# A minibinder at the strand edge of a DUF3052 family protein

The surface covered by this binder consisted of an exposed β-strand edge and the helices beside it, with nonpolar patches set among many charged side chains. It belonged to the target, a DUF3052 family protein from Candidatus Marinimicrobia. The 73-residue minibinder paired a short strand with that edge and flanked it with its second and third helices.

Target sequence: MSEFTDKLGIKPGQTVAVIDSDNELFRKLSLEAPQDVMLQKRILGSKVDMILVRLWEPTNYRHLFQRLQNAIKNDGSIWAVIPKKPIALAKGIGVFRDELVEEVLKTDLVDNKILTITEEEYGIRFVIRRDQRK

Starting binder sequence: SLEEIYKNVFLFWLKELEKASSVEDVERLYLEARRAMNRVIEAMVDNGIEEYDKGEYVDEIYAEFMRVKRRLQ

Co-folded model of the target and the binder:
Amino acid sequence: MSEFTDKLGIKPGQTVAVIDSDNELFRKLSLEAPQDVMLQKRILGSKVDMILVRLWEPTNYRHLFQRLQNAIKNDGSIWAVIPKKPIALAKGIGVFRDELVEEVLKTDLVDNKILTITEEEYGIRFVIRRDQRK
Amino acid sequence: SLEEIYKNVFLFWLKELEKASSVEDVERLYLEARRAMNRVIEAMVDNGIEEYDKGEYVDEIYAEFMRVKRRLQ
Repeated sequence: MSEFTDKLGIKPGQTVAVIDSDNELFRKLSLEAPQDVMLQKRILGSKVDMILVRLWEPTNYRHLFQRLQNAIKNDGSIWAVIPKKPIALAKGIGVFRDELVEEVLKTDLVDNKILTITEEEYGIRFVIRRDQRK
Repeated sequence: SLEEIYKNVFLFWLKELEKASSVEDVERLYLEARRAMNRVIEAMVDNGIEEYDKGEYVDEIYAEFMRVKRRLQ
């Protein structure tokens, strides 16, 4: 198991959906993930353990993440993979962390981790809020 | 350091949540707290920090938010 998949929190036996129009992230995970991880290129009928979604184009973030929240298990996670800010500005990509996170926080999700994916992009991990005991 | 700033921003907003006087007020303060905490995370990324797990602070700020909200209901 690679350090990369370990830092994402990918565990043996999990199902992981990768939404990436270039399939570059899917190919990377295909090479590095444990052999008993089930990778999908889209959301199917069953809830999954993890979704990675590459966001290099603006969209209705709240609506998207409401759908993604409904597609993960209660203890599942969603990684939004976005360009680092200098890359977004240089390439004219209108995807920025503060707007994304603000809209997603209007769902039941919270962001709890960052992780560099490549020199050009990083991930934000979202999980479903859980009740906290005193 | 940026990690120390994050902890101080977290502690500041933890105290601000306690001051809420209505459900609407605490809901607004929670979003402001998360916005402020997330600005520090953006600074971490901008300064080359490659990994940061902020889960304990996110859980604690949400727990305080819920505690205050329940008190006001």

No affinity was measured for any design; the structures and outcomes alike were computed predictions. Each variant carried one substitution and was compared with the current lead, which at first was the starting design.

## The strand junction and the flanking helices

The substitution E50A shortened a residue in the loop before the binder's strand. The glutamate had rested against target T116 and shared a backbone hydrogen bond with it. In essence, E50A moved predicted binding nowhere, and it was not retained. Alanine gave up the packing but kept the hydrogen bond, suggesting that the side chain contributed little.

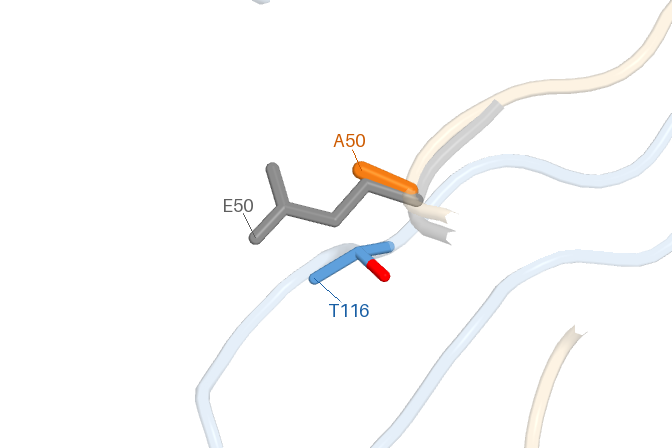
E50A beside target T116, with the old side chain in gray, the new one in orange and the target in blue. Throughout, dashed lines are the polar contacts of just the one model drawn; some don't hold up in repeat predictions, and the text doesn't count them.

R70N replaced an arginine late in the binder's third helix that had no lasting contact with the target. All told, the variant was predicted to bind about as before, and the lead stood. Asparagine likewise found no steady partner, so the position probably lay outside the working interface.

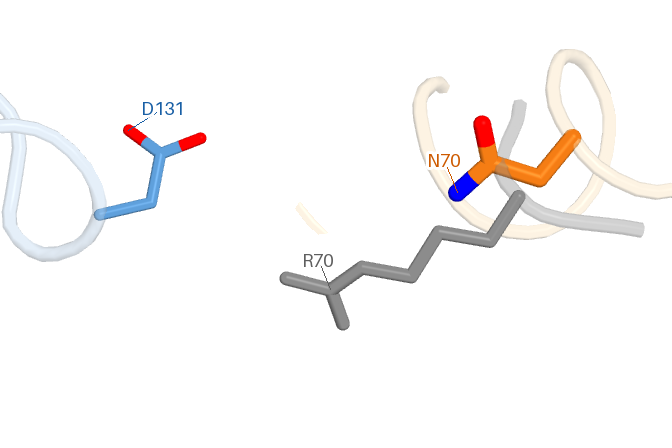
R70N, shown with target D131.

V45L enlarged a residue of the binder's second helix that lay against target Y122. With V45L in place, the target was engaged in the model about as well as by the current lead, and valine stayed. Leucine reached target I114 as well as Y122, but the added nonpolar contact brought no evident benefit.

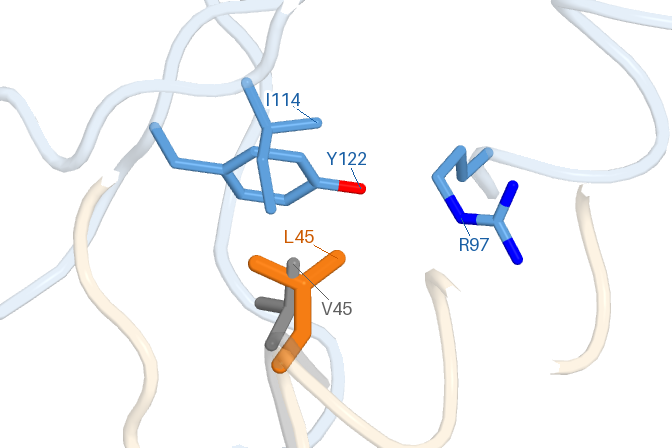
V45L with target R97, I114 and Y122.

In the binder's third helix, Y62R exchanged a tyrosine that leaned on target R129. Predicted binding stayed put, as did the lead. Arginine still touched R129 and formed a salt bridge with target D131, an attraction perhaps offset by placing a positive charge next to R129.

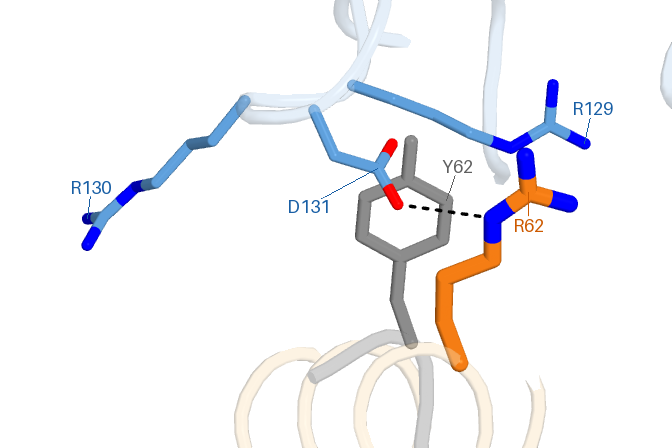
Y62R with target R129, R130 and D131.

E42D shortened an acid in the binder's second helix that formed a salt bridge with target K85 and lay near the like charge of target D98. The substitution pushed computed binding neither up nor down, and the lead kept glutamate. Aspartate left both neighbours and paired with target R97, apparently an even trade.

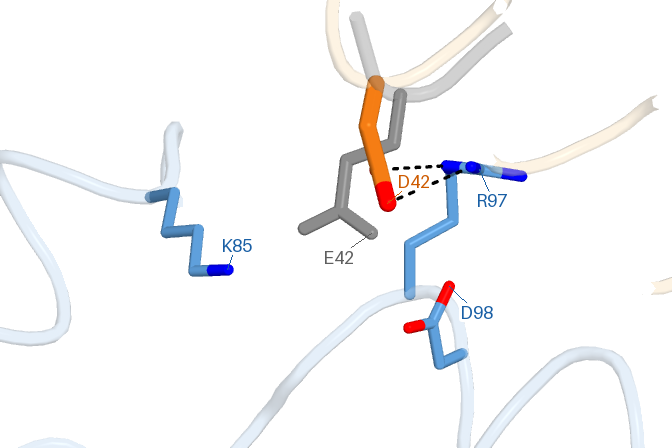
E42D among target K85, R97 and D98.

E50M put methionine in place of the binder's loop glutamate that met target T116. Overall, this variant was predicted to bind more weakly and was set aside. Both the packing and the backbone hydrogen bond to T116 survived, so the contacts did not explain the decline. Since alanine had been tolerated, loss of charge alone was an unlikely cause.

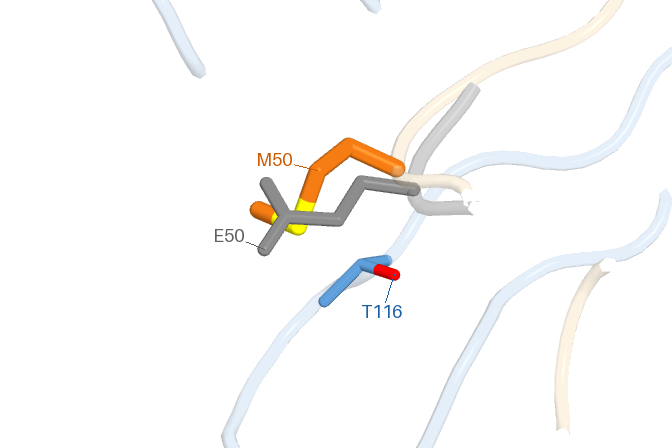
E50M beside target T116.

## The paired strand and the start of the third helix

G55Q added a side chain where the binder's glycine had bonded to target N112 through the backbone alone. With G55Q in place, modelled engagement roughly matched that of the current lead, which was kept. Glutamine preserved the backbone bond, lay against N112, and added hydrogen bonds to N112 and target R125. The cost of ordering and desolvating a flexible polar group may have cancelled their value.

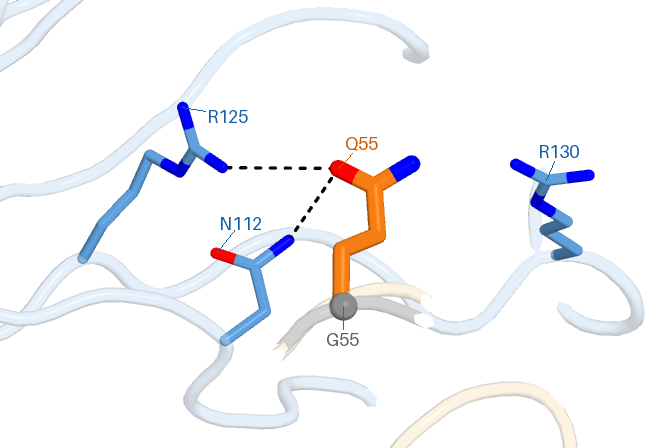
G55Q with target N112, R125 and R130.

V58L lengthened a residue of the binder's third helix that sat against target V110. Predicted binding fell sharply, and valine was retained. Leucine met target D111 instead of V110. A nonpolar partner had been exchanged for a charged one, which suggested that the longer side chain fitted poorly here.

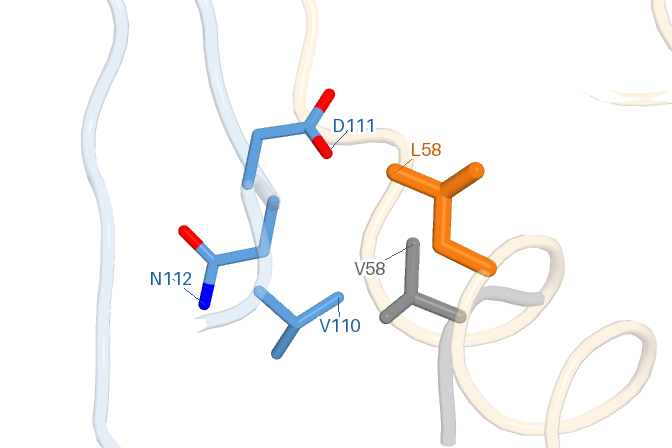
V58L with target V110, D111 and N112.

Y52V removed the aromatic ring from the binder's strand, where tyrosine had covered target I114 and hydrogen-bonded to its backbone. The substitution drove predicted binding downward and was dropped. Valine kept both kinds of contact, but binder K54 lost its packing and salt bridge with target D111 and no longer lay near target R97. The ring may have helped to seat the adjoining segment.

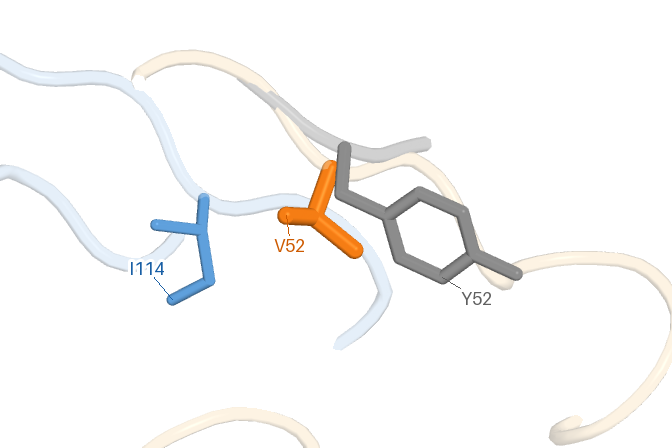
Y52V beside target I114.

D59P altered an aspartate in the binder's third helix that had no steady partner on the target. In sum, the variant was predicted to bind far more weakly, and the lead was unchanged. Proline made no stable contact either, while binder G55 lost its backbone bond to target N112 and binder K54 its packing against target D111. Lacking an amide hydrogen, proline probably distorted the helix that positioned them.

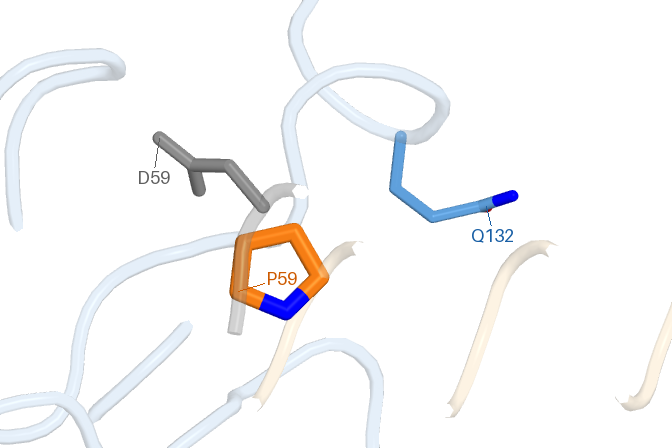
D59P, shown with target Q132.

## The rim and the basic patch beside the strand

D46Y placed a ring on the binder's second helix, where aspartate had only grazed target K85. With D46Y in place, the target was predicted to be held about as well as by the current lead, so it was not adopted. Tyrosine settled against target P86, but the salt bridge from binder E42 to K85 disappeared, and the gain and loss may have balanced.

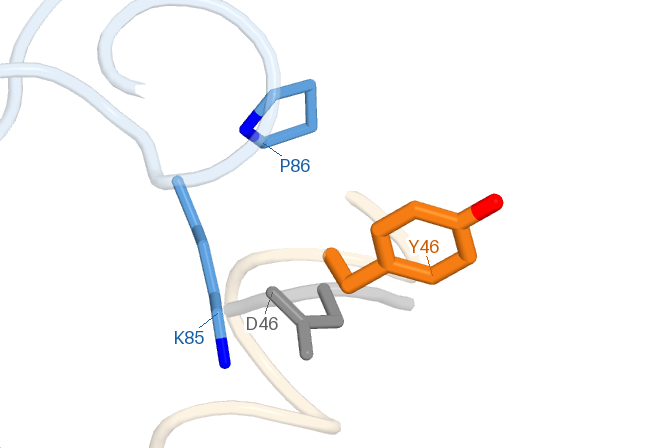
D46Y with target K85 and P86.

E51D trimmed a glutamate in the binder's strand that lay across target K7, K113 and L115 and formed salt bridges with both lysines. Computed binding went down, and glutamate stayed. Aspartate retained the salt bridges and the L115 contact but no longer packed against the lysines. The extra methylene of glutamate thus seemed to supply a fit that charge alone could not.

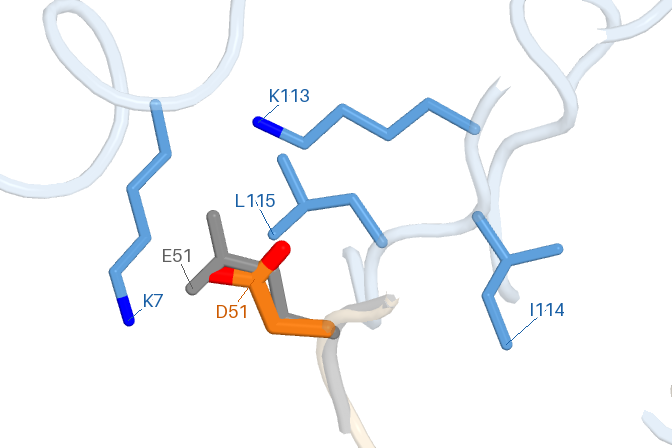
E51D with target K7, K113, I114 and L115.

A63I added bulk at a position in the binder's third helix with no persistent target contact. In effect, it left predicted binding where it was, and alanine remained. Isoleucine also made no lasting contact, which probably explained the indifference.

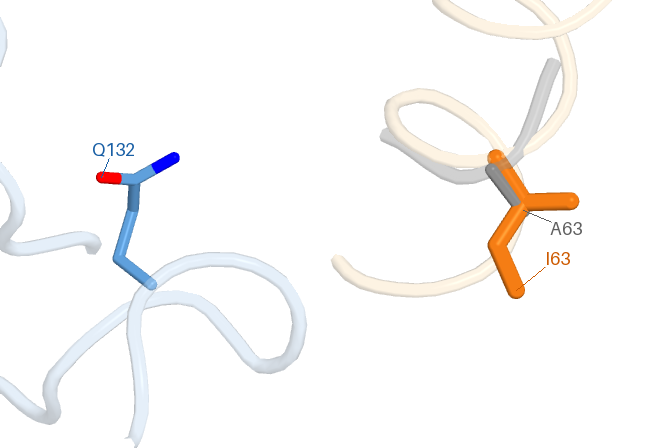
A63I, shown with target Q132.

D59Y introduced tyrosine at the binder's D59, which had no steady contact in the lead. On balance, the variant was expected to bind more weakly and was not kept. Tyrosine reached target V110 and R130, binder E56 formed a salt bridge with R130, and binder V58 touched target N112. Yet, as with proline, the backbone bond from binder G55 to N112 and the packing of binder K54 against target D111 were lost. The new contacts apparently could not repay a disturbance at the start of the helix.

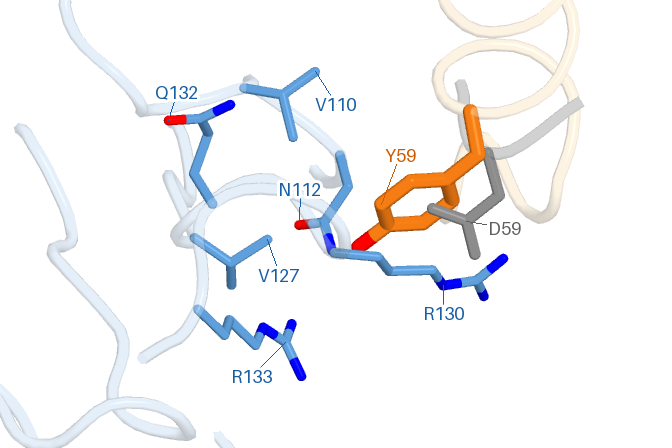
D59Y with target residues including V110, N112 and R130.

## The strand edge and the surroundings of target R97

K54T replaced the lysine at the start of the binder's third helix. It had touched target D111 and N112, with a salt bridge to the former and a backbone hydrogen bond to the latter, while lying near the positive charge of target R97. With K54T in place, predicted engagement was better than that of the current lead, and the variant became the new lead. Threonine gave up the lysine's packing and salt bridge, kept the backbone pairing and added a hydrogen bond to the N112 backbone. Binder R35 also came to rest against target E102. Relief of repulsion and a compact polar fit to the strand edge may both have helped.

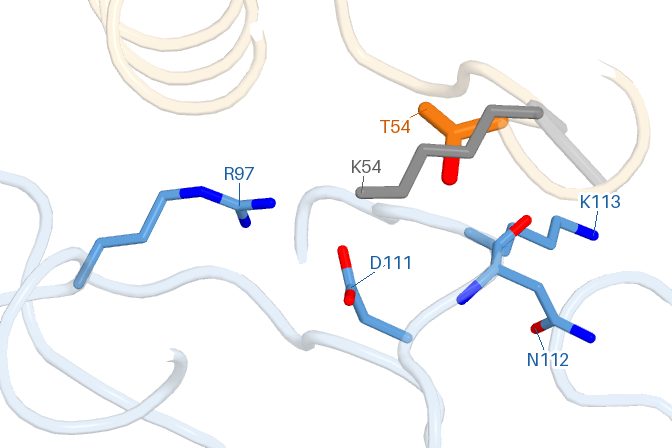
K54T with target R97, D111, N112 and K113.

On this lead, Y52F removed the hydroxyl from the binder tyrosine that paired with and covered target I114. Modelled binding held level, and tyrosine was retained. Phenylalanine reproduced both contacts. Taken with the valine result, this suggested that the ring mattered more than its hydroxyl.

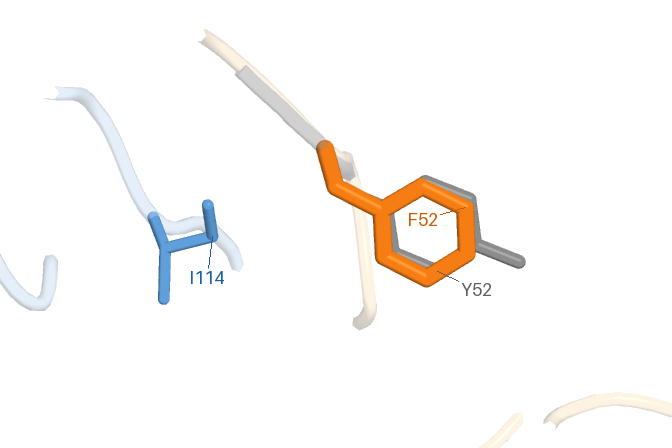
Y52F beside target I114.

N38L made a nonpolar residue of the asparagine in the binder's second helix that hydrogen-bonded to target R97. The substitution pushed predicted binding downward and was discarded. Leucine touched target V101 and binder E42 gained a salt bridge to R97, but the hydrogen bond was gone and binder I41 no longer lay against R97. Asparagine may have held that arginine in a position suited to packing.

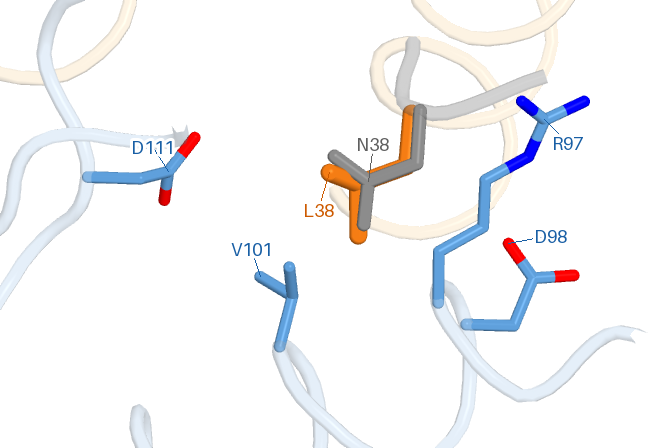
N38L with target R97, D98, V101 and D111.

E42D was then made in the lead carrying K54T. Here the binder's glutamate lay against target K85 and R97, formed a salt bridge with K85 and sat near target D98. All told, the variant was predicted to bind more strongly, and it became the current lead. Aspartate lost the packing against K85 but kept the salt bridge, the R97 contact and the proximity to D98. Binder L31 now met target E102, and binder N38 packed against R97. The shorter acid may have let the helix settle closer, although its earlier neutral result implied that the benefit depended on T54.

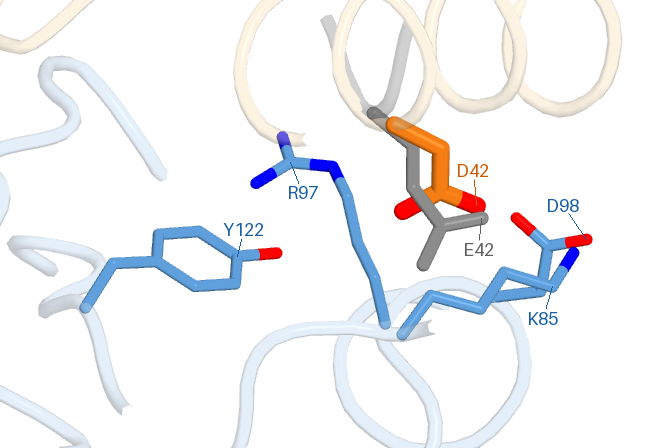
E42D with target K85, R97, D98 and Y122.

T54N exchanged the binder threonine, which by now hydrogen-bonded to the backbones of target N112 and K113. Computed binding went down, and threonine stayed. Asparagine kept the backbone pairing and the K113 bond and lay against N112, but lost the additional bond to the N112 backbone. Binder D53, V58 and Y62 gained contacts with target R125, V110 and D131, respectively, while binder L31 and R35 lost their packing against target E102. The binder seemed to have shifted at the expense of its second helix, suggesting that threonine's shape mattered beyond its lack of charge.

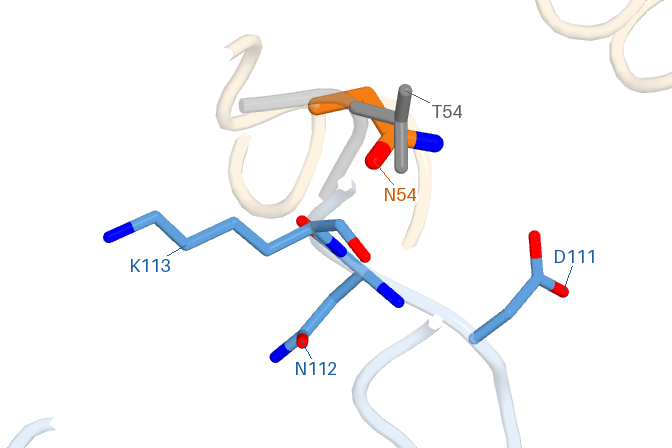
T54N with target D111, N112 and K113.

## The interface as a whole

The best design overall carried K54T+E42D. It was predicted to bind better than the starting design, and its interface was modelled with confidence.

Final binder sequence: SLEEIYKNVFLFWLKELEKASSVEDVERLYLEARRAMNRVIDAMVDNGIEEYDTGEYVDEIYAEFMRVKRRLQ

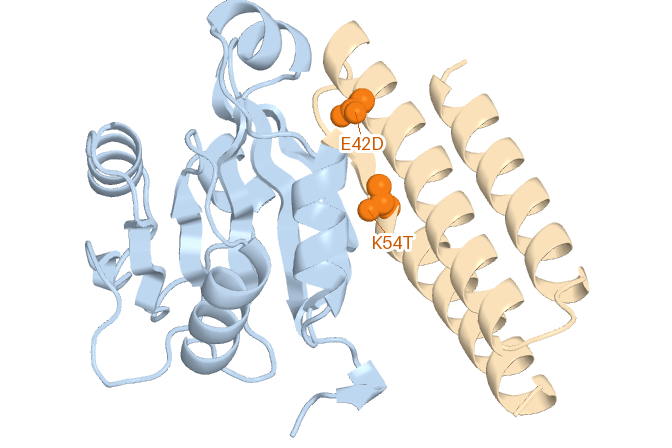
The final complex, with the target in pale blue, the binder in pale orange and the side chains changed by K54T+E42D as orange spheres.

The predictions favored a binder whose backbone at positions 50, 52, 54 and 55 paired with target T116, I114 and N112. Along that segment, they preferred glutamate at 51 to reach across target K7 and K113, an aromatic ring at 52 over I114, and threonine at 54 to bond with the strand edge. On the second helix, they favored asparagine at 38 for target R97 and, alongside T54, aspartate at 42 for target K85. The salt bridges from binder R34 and R35 to target D111 and E102, and the nonpolar contact of binder I41 with I114, were present at both start and finish, though those positions were never varied.

The predictions weighed most heavily against leucine in place of valine at binder position 58 and proline at 59. They also disfavored methionine at 50, aspartate at 51, valine at 52, asparagine at 54, tyrosine at 59 and leucine at 38. Extra contacts from positions 45, 46, 55 and 62 brought no computed gain, so this surface appeared to reward side chains that preserved the strand pairing and the seating of the helices more than those that simply touched more of it.